The starting design is a 112-residue nanobody (VHH) modelled against citrate lyase holo-[acyl-carrier protein] synthase from Fretibacterium sp. OH1220_COT-178, of which the sequence shown may be a single domain. Every structure here is computed, and every verdict on binding comes from a predicted interface rather than a measurement.

Target: MALHIGPDEVGGDVGTQGLRRHPFRFSRNVPMANTMREILEAREARWLRRLELSRRGTVLTVTLNVPGPDKTAPHWVNAHRRLCAILECGLRPFGLRYRERNVAADGAEAHFVLGTDALKAKEIAVRFEEEHPAGRLVDADVMDASGRPVGRDVLGLPPRRCLCCGRPARDCAVLRAHPLEEVLARAEAILDVVWEGAGGGERRDG

Starting design: EVQLVESGGGLVQAGGSLRLSCVASGIDVERHIMAWYRQPPGNERDWVATIFGSTIGYADSVKGRFTVSRDNAKNTLYLQMNSLEPEDTATYYCWDAFKDIWGQGTLVTVSS

Co-folded model of the target and the binder:
């Protein structure tokens, strides 16, 4: 079970500007890198939260694919916040009912509850992942109102591609086909795109 | 360099129609999340409509009266406004969510 999926980042009704201003800070006593146990507990807690929220409608859950154990470094957390704010703009047409954001051992995560069916939500999620320049780092997962995940295969789409090659991303991850430093370097290069053209004063590290 | 330029605003009587344009340069409007917002005098900007790919959505206050469209060859968004009401009086802005870039706005005044 993750240590922190706390109410500090309780969502708010749609109609307020942006996400709530209380991003959960990583626990002070945890090292820069989290243990594998802590990461797995955070993923389990995320799954349970998705199930709980799915009783209110279609759930879109957004994380970043952060290579390696340092999933809560400020530049990842800040990029997640910016990417979620952008995606939220595309979700407005679909009856955005609720949103929340949390930072746990597996990094930042956001949940959006939508009034549209899961297939339509997945179409928007995939389009964002494909069209935003940093979208390759975005993992926008959909769960329908019955608590069932909806994958890219439901749209007849191929699996996501590896950051380092053209093979399916999960094949490379399972086989550990690329050294961590290569995957991280690629991800960091893509992440830098998040800040290109930012005119609103947001900073990568602040 | 990304720029968004709105045009087509003006004075119109209630019940009338007006078409706004947003010409973009430096981005591809087909690939971005693009939106229309409006700022009534003395108030904050309110969301009007969003277009992303083939998906279009509208605020409840304008549904059925306003239509967004896109001309990809001209890299231009349009906002067709019909059955205008005095409450539609505002400066209308085009926005590119990916770049967080606003146009300078075009004023629409709807008279009784």
């Amino acid at each position: 079970m993750a240590l922190h999926i706390g109410p500090d980042e309780v969502g708010g009704d749609v109609g307020t500007q942006g996400l709530r201003r209380h991003p959960f800070r990583f626990s002070r006593n945890v090292p820069m890198a989290n243990t594998m146990r802590e990461i797995l507990e955070a993923r389990e807690a995320r799954w349970l939260r998705r199930l709980e929220l799915s009783r209110r409608g279609t759930v879109l859950t957004v994380t970043l694919n952060v290579p390696g154990p340092d999933k809560t470094a400020p530049h990842w957390v800040n990029a997640h916040r910016r990417l979620c704010a952008i995606l939220e703009c595309g979700l407005r047409p679909f009856g955005l009912r609720y949103r929340e954001r949390n930072v746990a051992a597996d990094g930042a995560e956001a949940h959006f509850v939508l009034g549209t069916d899961a297939l339509k939500a997945k179409e928007i999620a995939v389009r964002f992942e494909e069209e935003h320049p940093a979208g390759r780092l975005v993992d926008a997962d959909v769960m329908d109102a019955s608590g069932r995940p909806v994958g890219r295969d439901v749209l007849g789409l191929p699996p996501r591609r590896c950051l380092c090659c053209g093979r399916p991303a999960r094949d490379c991850a399972v086989l550990r086909a690329h050294p961590l430093e290569e995957v991280l370097a690629r991800a960091e290069a893509i992440l830098d795109v998040v800040w290109e053209g930012a005119g609103g004063g947001e900073r990568r590290d602040g | 360099e990304v720029q968004l330029v709105e045009s087509g605003g003006g004075l119109v009587q209630a019940g009338g129609s007006l078409r706004l344009s947003c010409v973009a340069s430096g981005i591809d409007v087909e690939r971005h999340i693009m939106a229309w917002y409006r700022q009534p005098p003395g108030n904050e900007r309110d969301w009007v409509a969003t277009i992303f790919g083939s998906t279009i959505g509208y605020a409840d206050s304008v549904k059925g009266r306003f239509t967004v469209s896109r001309d990809n060859a001209k890299n231009t968004l349009y906002l067709q406004m019909n059955s205008l009401e005095p409450e539609d009086t505002a400066t209308y802005y085009c926005w590119d969510a990916f770049k967080d870039i606003w146009g300078q706005g075009t004023l629409v005044t709807v008279s009784s």

Numbering runs sequentially along each chain and follows no antibody scheme. The binder sits on a largely helical patch of the target. In CDR1, R31 forms a salt bridge with target E131, and I33 lies against target I86, C89, G90 and F128. In CDR2, T50 meets target P93, F52 rests on target R127 and F128, and T55 touches target F94 and I124. In CDR3, W95 and A97 contact target C89, while F98 sits among target I86, F128, E131 and H132. Framework W47 leans on target R92. Each variant is compared with the parent sequence, meaning the best design up to that point.

The binder bearing F to S at position 52, F to W at position 98 and D to S at position 100 is predicted to underperform the parent sequence by a wide margin. It cannot be placed on the target with confidence, so its contacts are unknown. Removing one interface ring while enlarging another could spoil the fit, but the mutations cannot be judged separately.

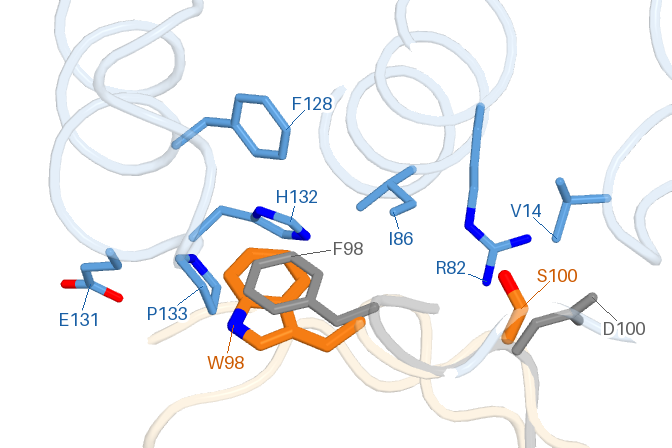
F to W at position 98 and D to S at position 100 near target R82, I86, F128 and H132, with old side chains gray, new ones orange and target residues blue. Only one of the repeated predictions is pictured each time, with dashes for its possible hydrogen bonds; a bond that most other predictions lack is treated as absent in the text.

Carrying F to Q at position 52, F to W at position 98 and K to T at position 99, the binder is expected to attach much less firmly. Q52 only grazes the target, W98 reaches target P133 but leaves F128, and T99 makes no lasting contact. Binder R31 also loses its salt bridge. Neither position 52 nor 98 now covers target F128, a plausible cost.

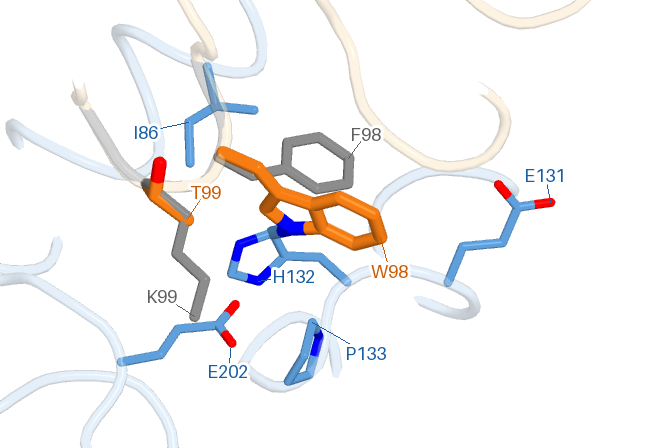
F to W at position 98 and K to T at position 99 near target I86, E131, H132 and P133, with the old binder laid onto the new pose.

If the binder is given A to Q at position 97, it is predicted to bind far worse. Where alanine touched target C89, glutamine hydrogen-bonds to the backbone of target I86 and contacts G90 and F128. The pose moves, however, and binder R31 gives up target E131 and lies near the like-charged R127. The longer side chain apparently makes its own contacts at the expense of the overall fit.

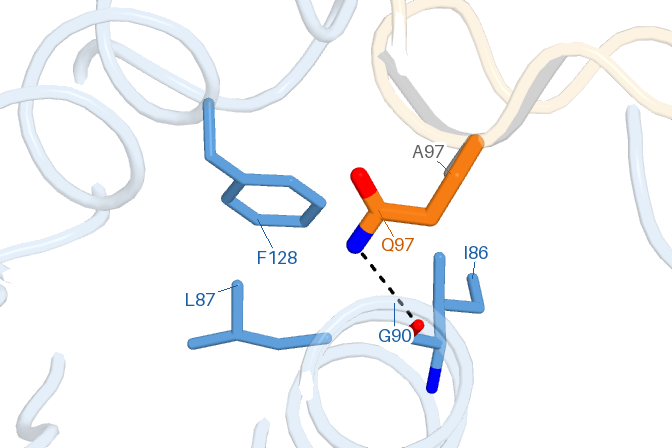
A to Q at position 97 near target I86, L87, G90 and F128, with the old binder laid onto the new pose.

The variant with R to N at position 31, T to V at position 55 and K to T at position 99 underperforms the parent sequence in the prediction. In a shifted pose, N31 makes a backbone hydrogen bond to target R127 in place of the salt bridge to E131. V55 keeps target F94 and trades I124 for K120, while T99 has no stable partner. The lost charge pair may matter, though it is not tested alone.

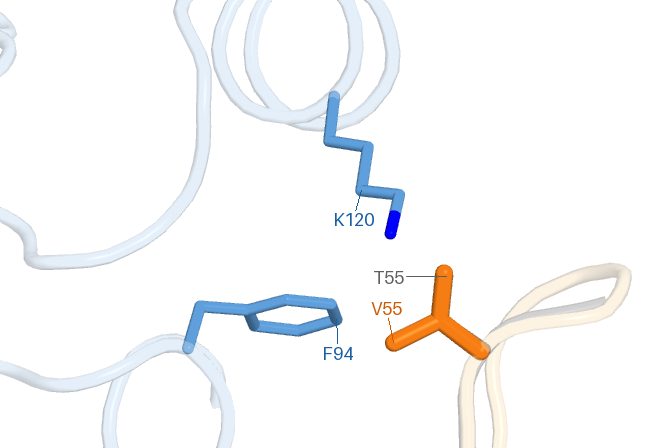
T to V at position 55 beside target F94 and K120, with the old binder laid onto the new pose.

With F to Y at position 98, the binder is predicted to hold the target far less firmly. The ring stays on target F128, E131 and H132 but leaves I86. The pose changes, binder T55 loses target I124, and a new salt bridge from binder D100 to target R82 does not compensate. The added hydroxyl probably fits poorly in this partly nonpolar site.

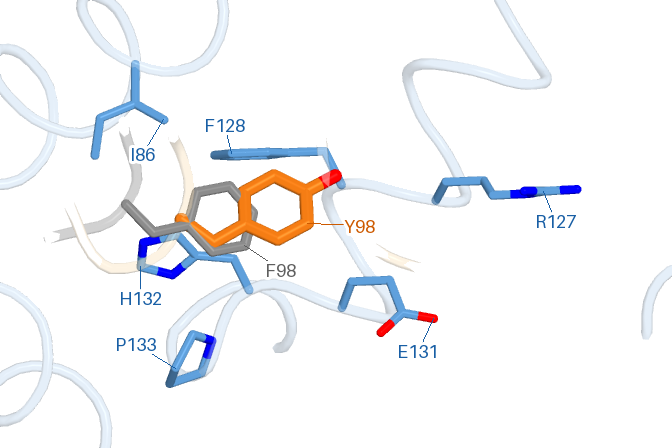
F to Y at position 98 among target I86, R127, F128, E131 and H132.

Given R to D at position 31, G to K at position 57 and F to Y at position 98, the binder is expected to bind much worse. No reliable pose emerges. The tyrosine is already damaging alone, and aspartate would put a negative charge where arginine paired with target E131. The effect of K57, replacing a glycine that brushed target P93, cannot be separated out.

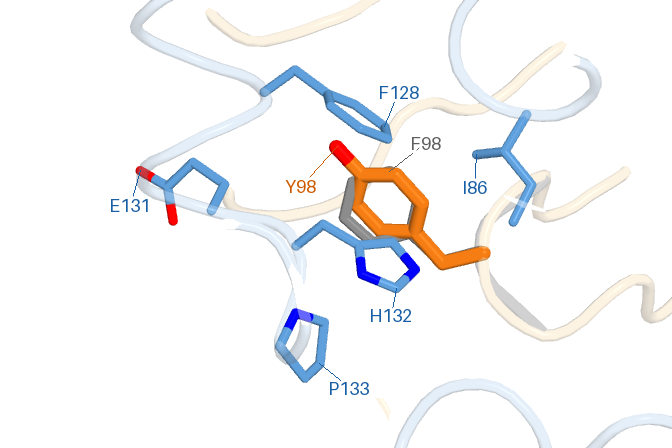
F to Y at position 98 near target I86, F128, E131 and H132, with the variant laid onto the earlier design's pose.

The binder bearing D to I at position 28, G to K at position 57 and D to N at position 100 is predicted to outperform the parent sequence. K57 lies against target P93, which glycine scarcely reached, while I28 and N100 make no steady contact. Nonpolar packing of the lysine stem on proline may help, as may the removal of acidic residues, but no mutation can take sole credit.

This variant becomes the parent sequence, and it sits differently. Binder H32 now hydrogen-bonds to target E131, and binder T55 to target K120. Binder F52 leaves target F128 to spread over F94, K120, E123, I124 and R127, while binder F98 rests on target I124, R127 and F128.

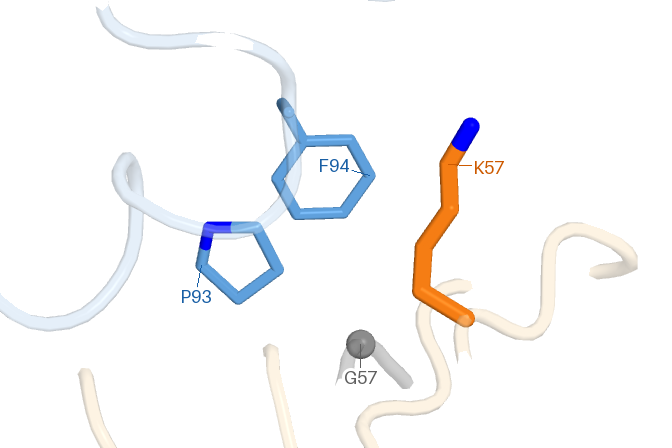
G to K at position 57 beside target P93 and F94.

Carrying R to L at position 31, T to V at position 50 and K to R at position 99, the binder is modelled as attaching less firmly. L31 still touches target R127 and E131 but cannot form a salt bridge. V50 keeps target P93 and loses F94, while R99 adds target H132 to the P133 contact that lysine made. The losses at positions 31 and 50 are the likelier causes.

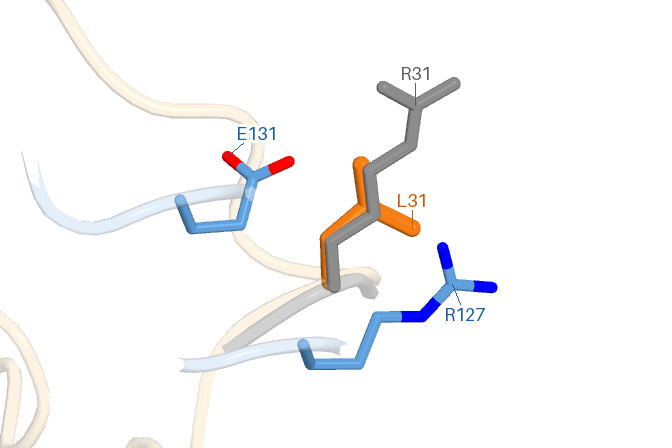
R to L at position 31 beside target R127 and E131.

If the binder is given T to L at position 55, W to H at position 95 and K to Y at position 99, its predicted binding is far worse. L55 exchanges the hydrogen bond to target K120 for packing on E123 and I124. H95 falls away from target C89 and G90, and Y99 only skims target P133. As the pose shifts, binder R31 and H32 lose their polar links to target E131, so the damage appears to extend beyond the mutated sites.

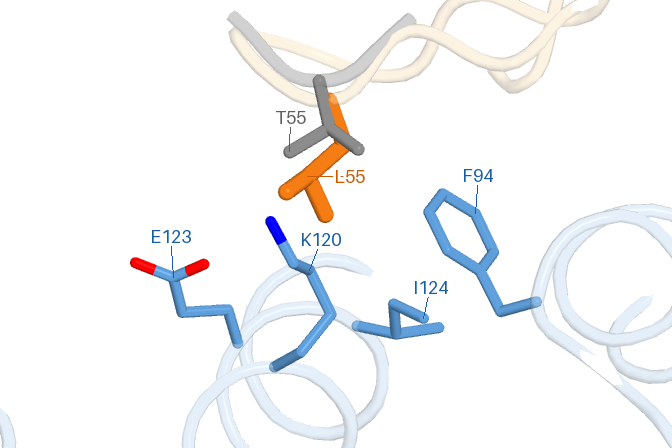
T to L at position 55 near target F94, K120, E123 and I124, with the old binder laid onto the new pose.

The variant with R to K at position 31, A to K at position 97 and F to R at position 98 falls far short of the parent sequence in the prediction. Its placement is uncertain. Lysine keeps the charge at position 31, but CDR3 now presents long, charged side chains where alanine and phenylalanine faced target I86, G90, I124 and F128. Burying charge on that nonpolar surface is probably costly.

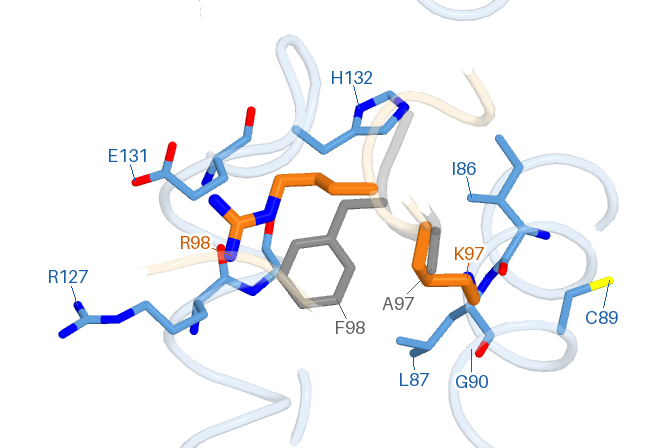
F to R at position 98 and A to K at position 97 near target I86, G90, R127 and F128, with the variant laid onto the earlier design's pose.

With I to V at position 33, the binder is expected to attach much less firmly. Valine touches target G90, F94 and I124 just as isoleucine does, so the contacts do not explain the drop. One possibility is that the missing methylene group loosens the packing at the center of the interface.

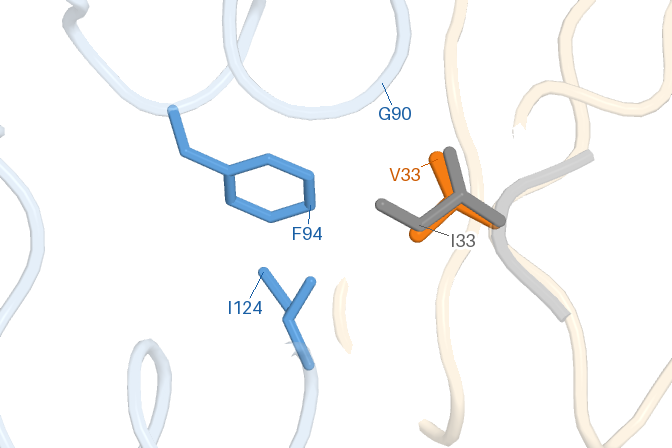
I to V at position 33 against target G90, F94 and I124.

Given H to N at position 32, K to G at position 57 and F to L at position 98, the binder is predicted to bind far worse. The model finds no dependable pose. The mutations remove the histidine bonded to target E131, the side chain lying on target P93 and the ring against target F128, and any of these could contribute.

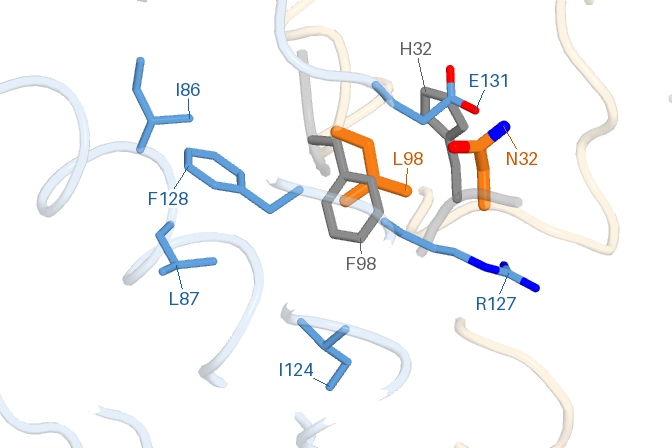
F to L at position 98 and H to N at position 32 near target I124, R127, F128 and E131.

The binder bearing T to W at position 55 is predicted to underperform the parent sequence substantially. Tryptophan lies against target P93, F94 and K120 but gives up the hydrogen bond to K120. The pose moves, and binder T50 loses target F94. Together with the valine and leucine variants, this suggests that a small polar residue suits the site better than a hydrophobic one.

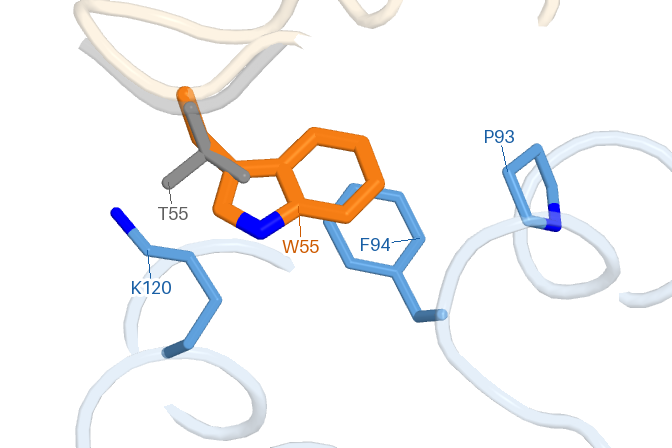
T to W at position 55 near target P93, F94 and K120.

Carrying H to R at position 32, the binder is expected to attach less firmly. Arginine stays against target E131 and replaces the hydrogen bond with a salt bridge. Binder R31 already pairs with that glutamate, so another positive charge may add little, and the compact histidine may fit better.

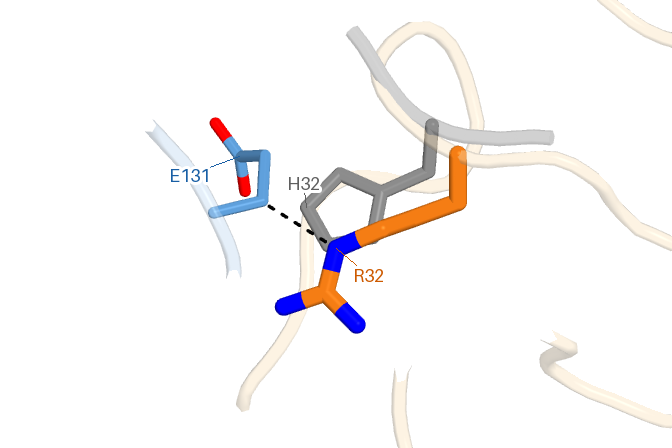
H to R at position 32 beside target E131.

If the binder is given F to P at position 52, it is predicted to bind much worse. No trustworthy pose is obtained. Proline probably cannot replace a ring that spans target F94, I124 and the stems of K120, E123 and R127, and it may also distort the CDR2 backbone.

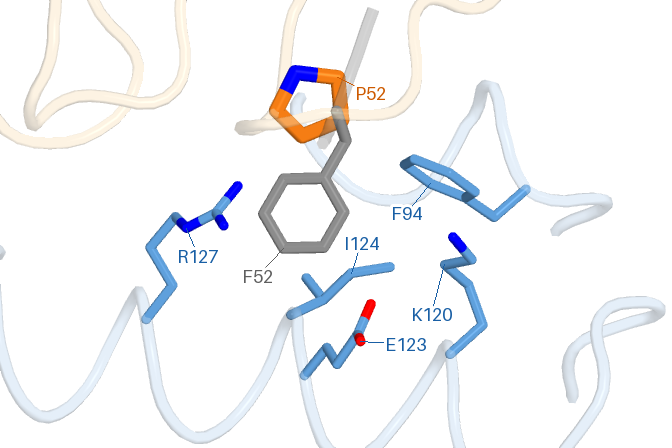
F to P at position 52 near target F94, K120, E123, I124 and R127.

The variant with K to R at position 99 outperforms the parent sequence in the prediction. Arginine keeps the contact with target P133 and also reaches H132, perhaps because its flat guanidinium group covers more of this loop. The earlier variant containing R99 was therefore probably held back by its mutations at positions 31 and 50. R99 is carried into the parent sequence.

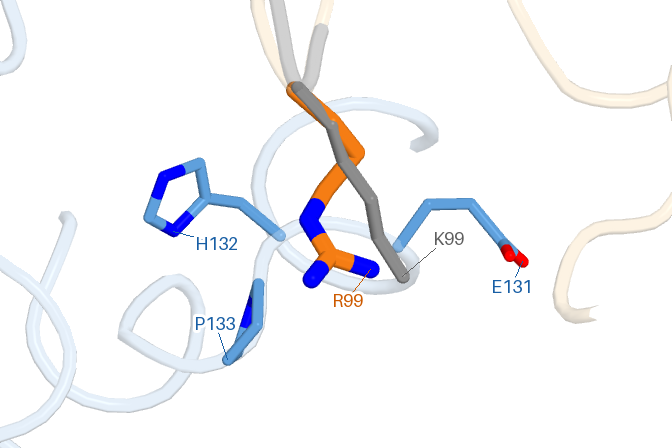
K to R at position 99 near target E131, H132 and P133.

With W to N at position 95, the binder is predicted to attach about as firmly as the parent sequence. Asparagine loses the contacts with target C89 and G90, which suggests that they contribute little and that H95 was not the main problem in the earlier variant. With no clear gain, W95 is retained.

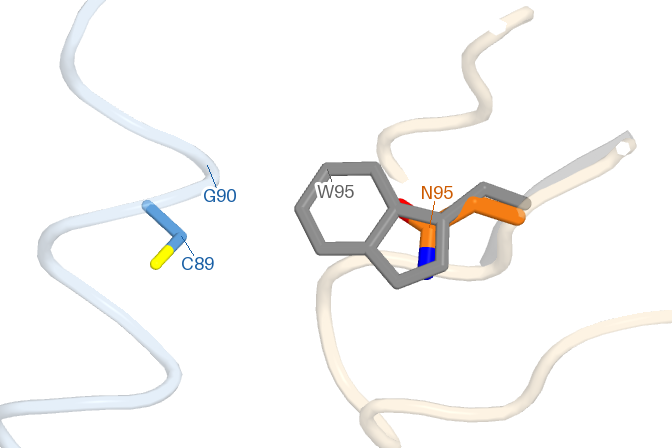
W to N at position 95 near target C89 and G90.

The best design overall combines D to I at position 28, G to K at position 57, K to R at position 99 and D to N at position 100. Its modelled interface is confident, and it is predicted to bind far better than the starting design.

Final design: EVQLVESGGGLVQAGGSLRLSCVASGIIVERHIMAWYRQPPGNERDWVATIFGSTIKYADSVKGRFTVSRDNAKNTLYLQMNSLEPEDTATYYCWDAFRNIWGQGTLVTVSS

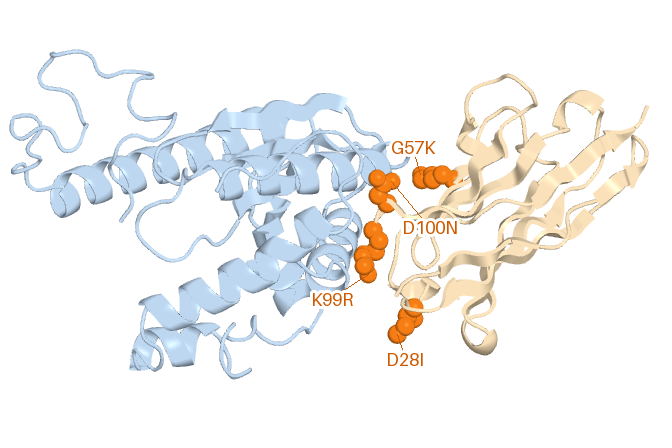
The whole final complex, with the target pale blue, the binder pale orange and the side chains that differ from the start as orange spheres.

For this target, the predictions favor close nonpolar packing over target G90, F94, I124 and F128, supplied by isoleucine at binder position 33 and phenylalanine at positions 52 and 98. Around that core, they favor arginine at position 31, which finally pairs with target E130 and E131, and histidine at position 32, hydrogen-bonded to E131. They also favor threonine at position 55, bonded to target K120, and arginine at position 99, against target H132 and P133. Lysine at position 57, on target P93, is supported only in combination with binder I28 and N100, while position 95 appears tolerant.

The predictions argue against shortening binder I33, enlarging A97 or T55, and replacing F52 or F98, even with tyrosine in the latter case. They also caution against assuming that a new hydrogen bond or salt bridge will help, since several variants gain one and still fare worse.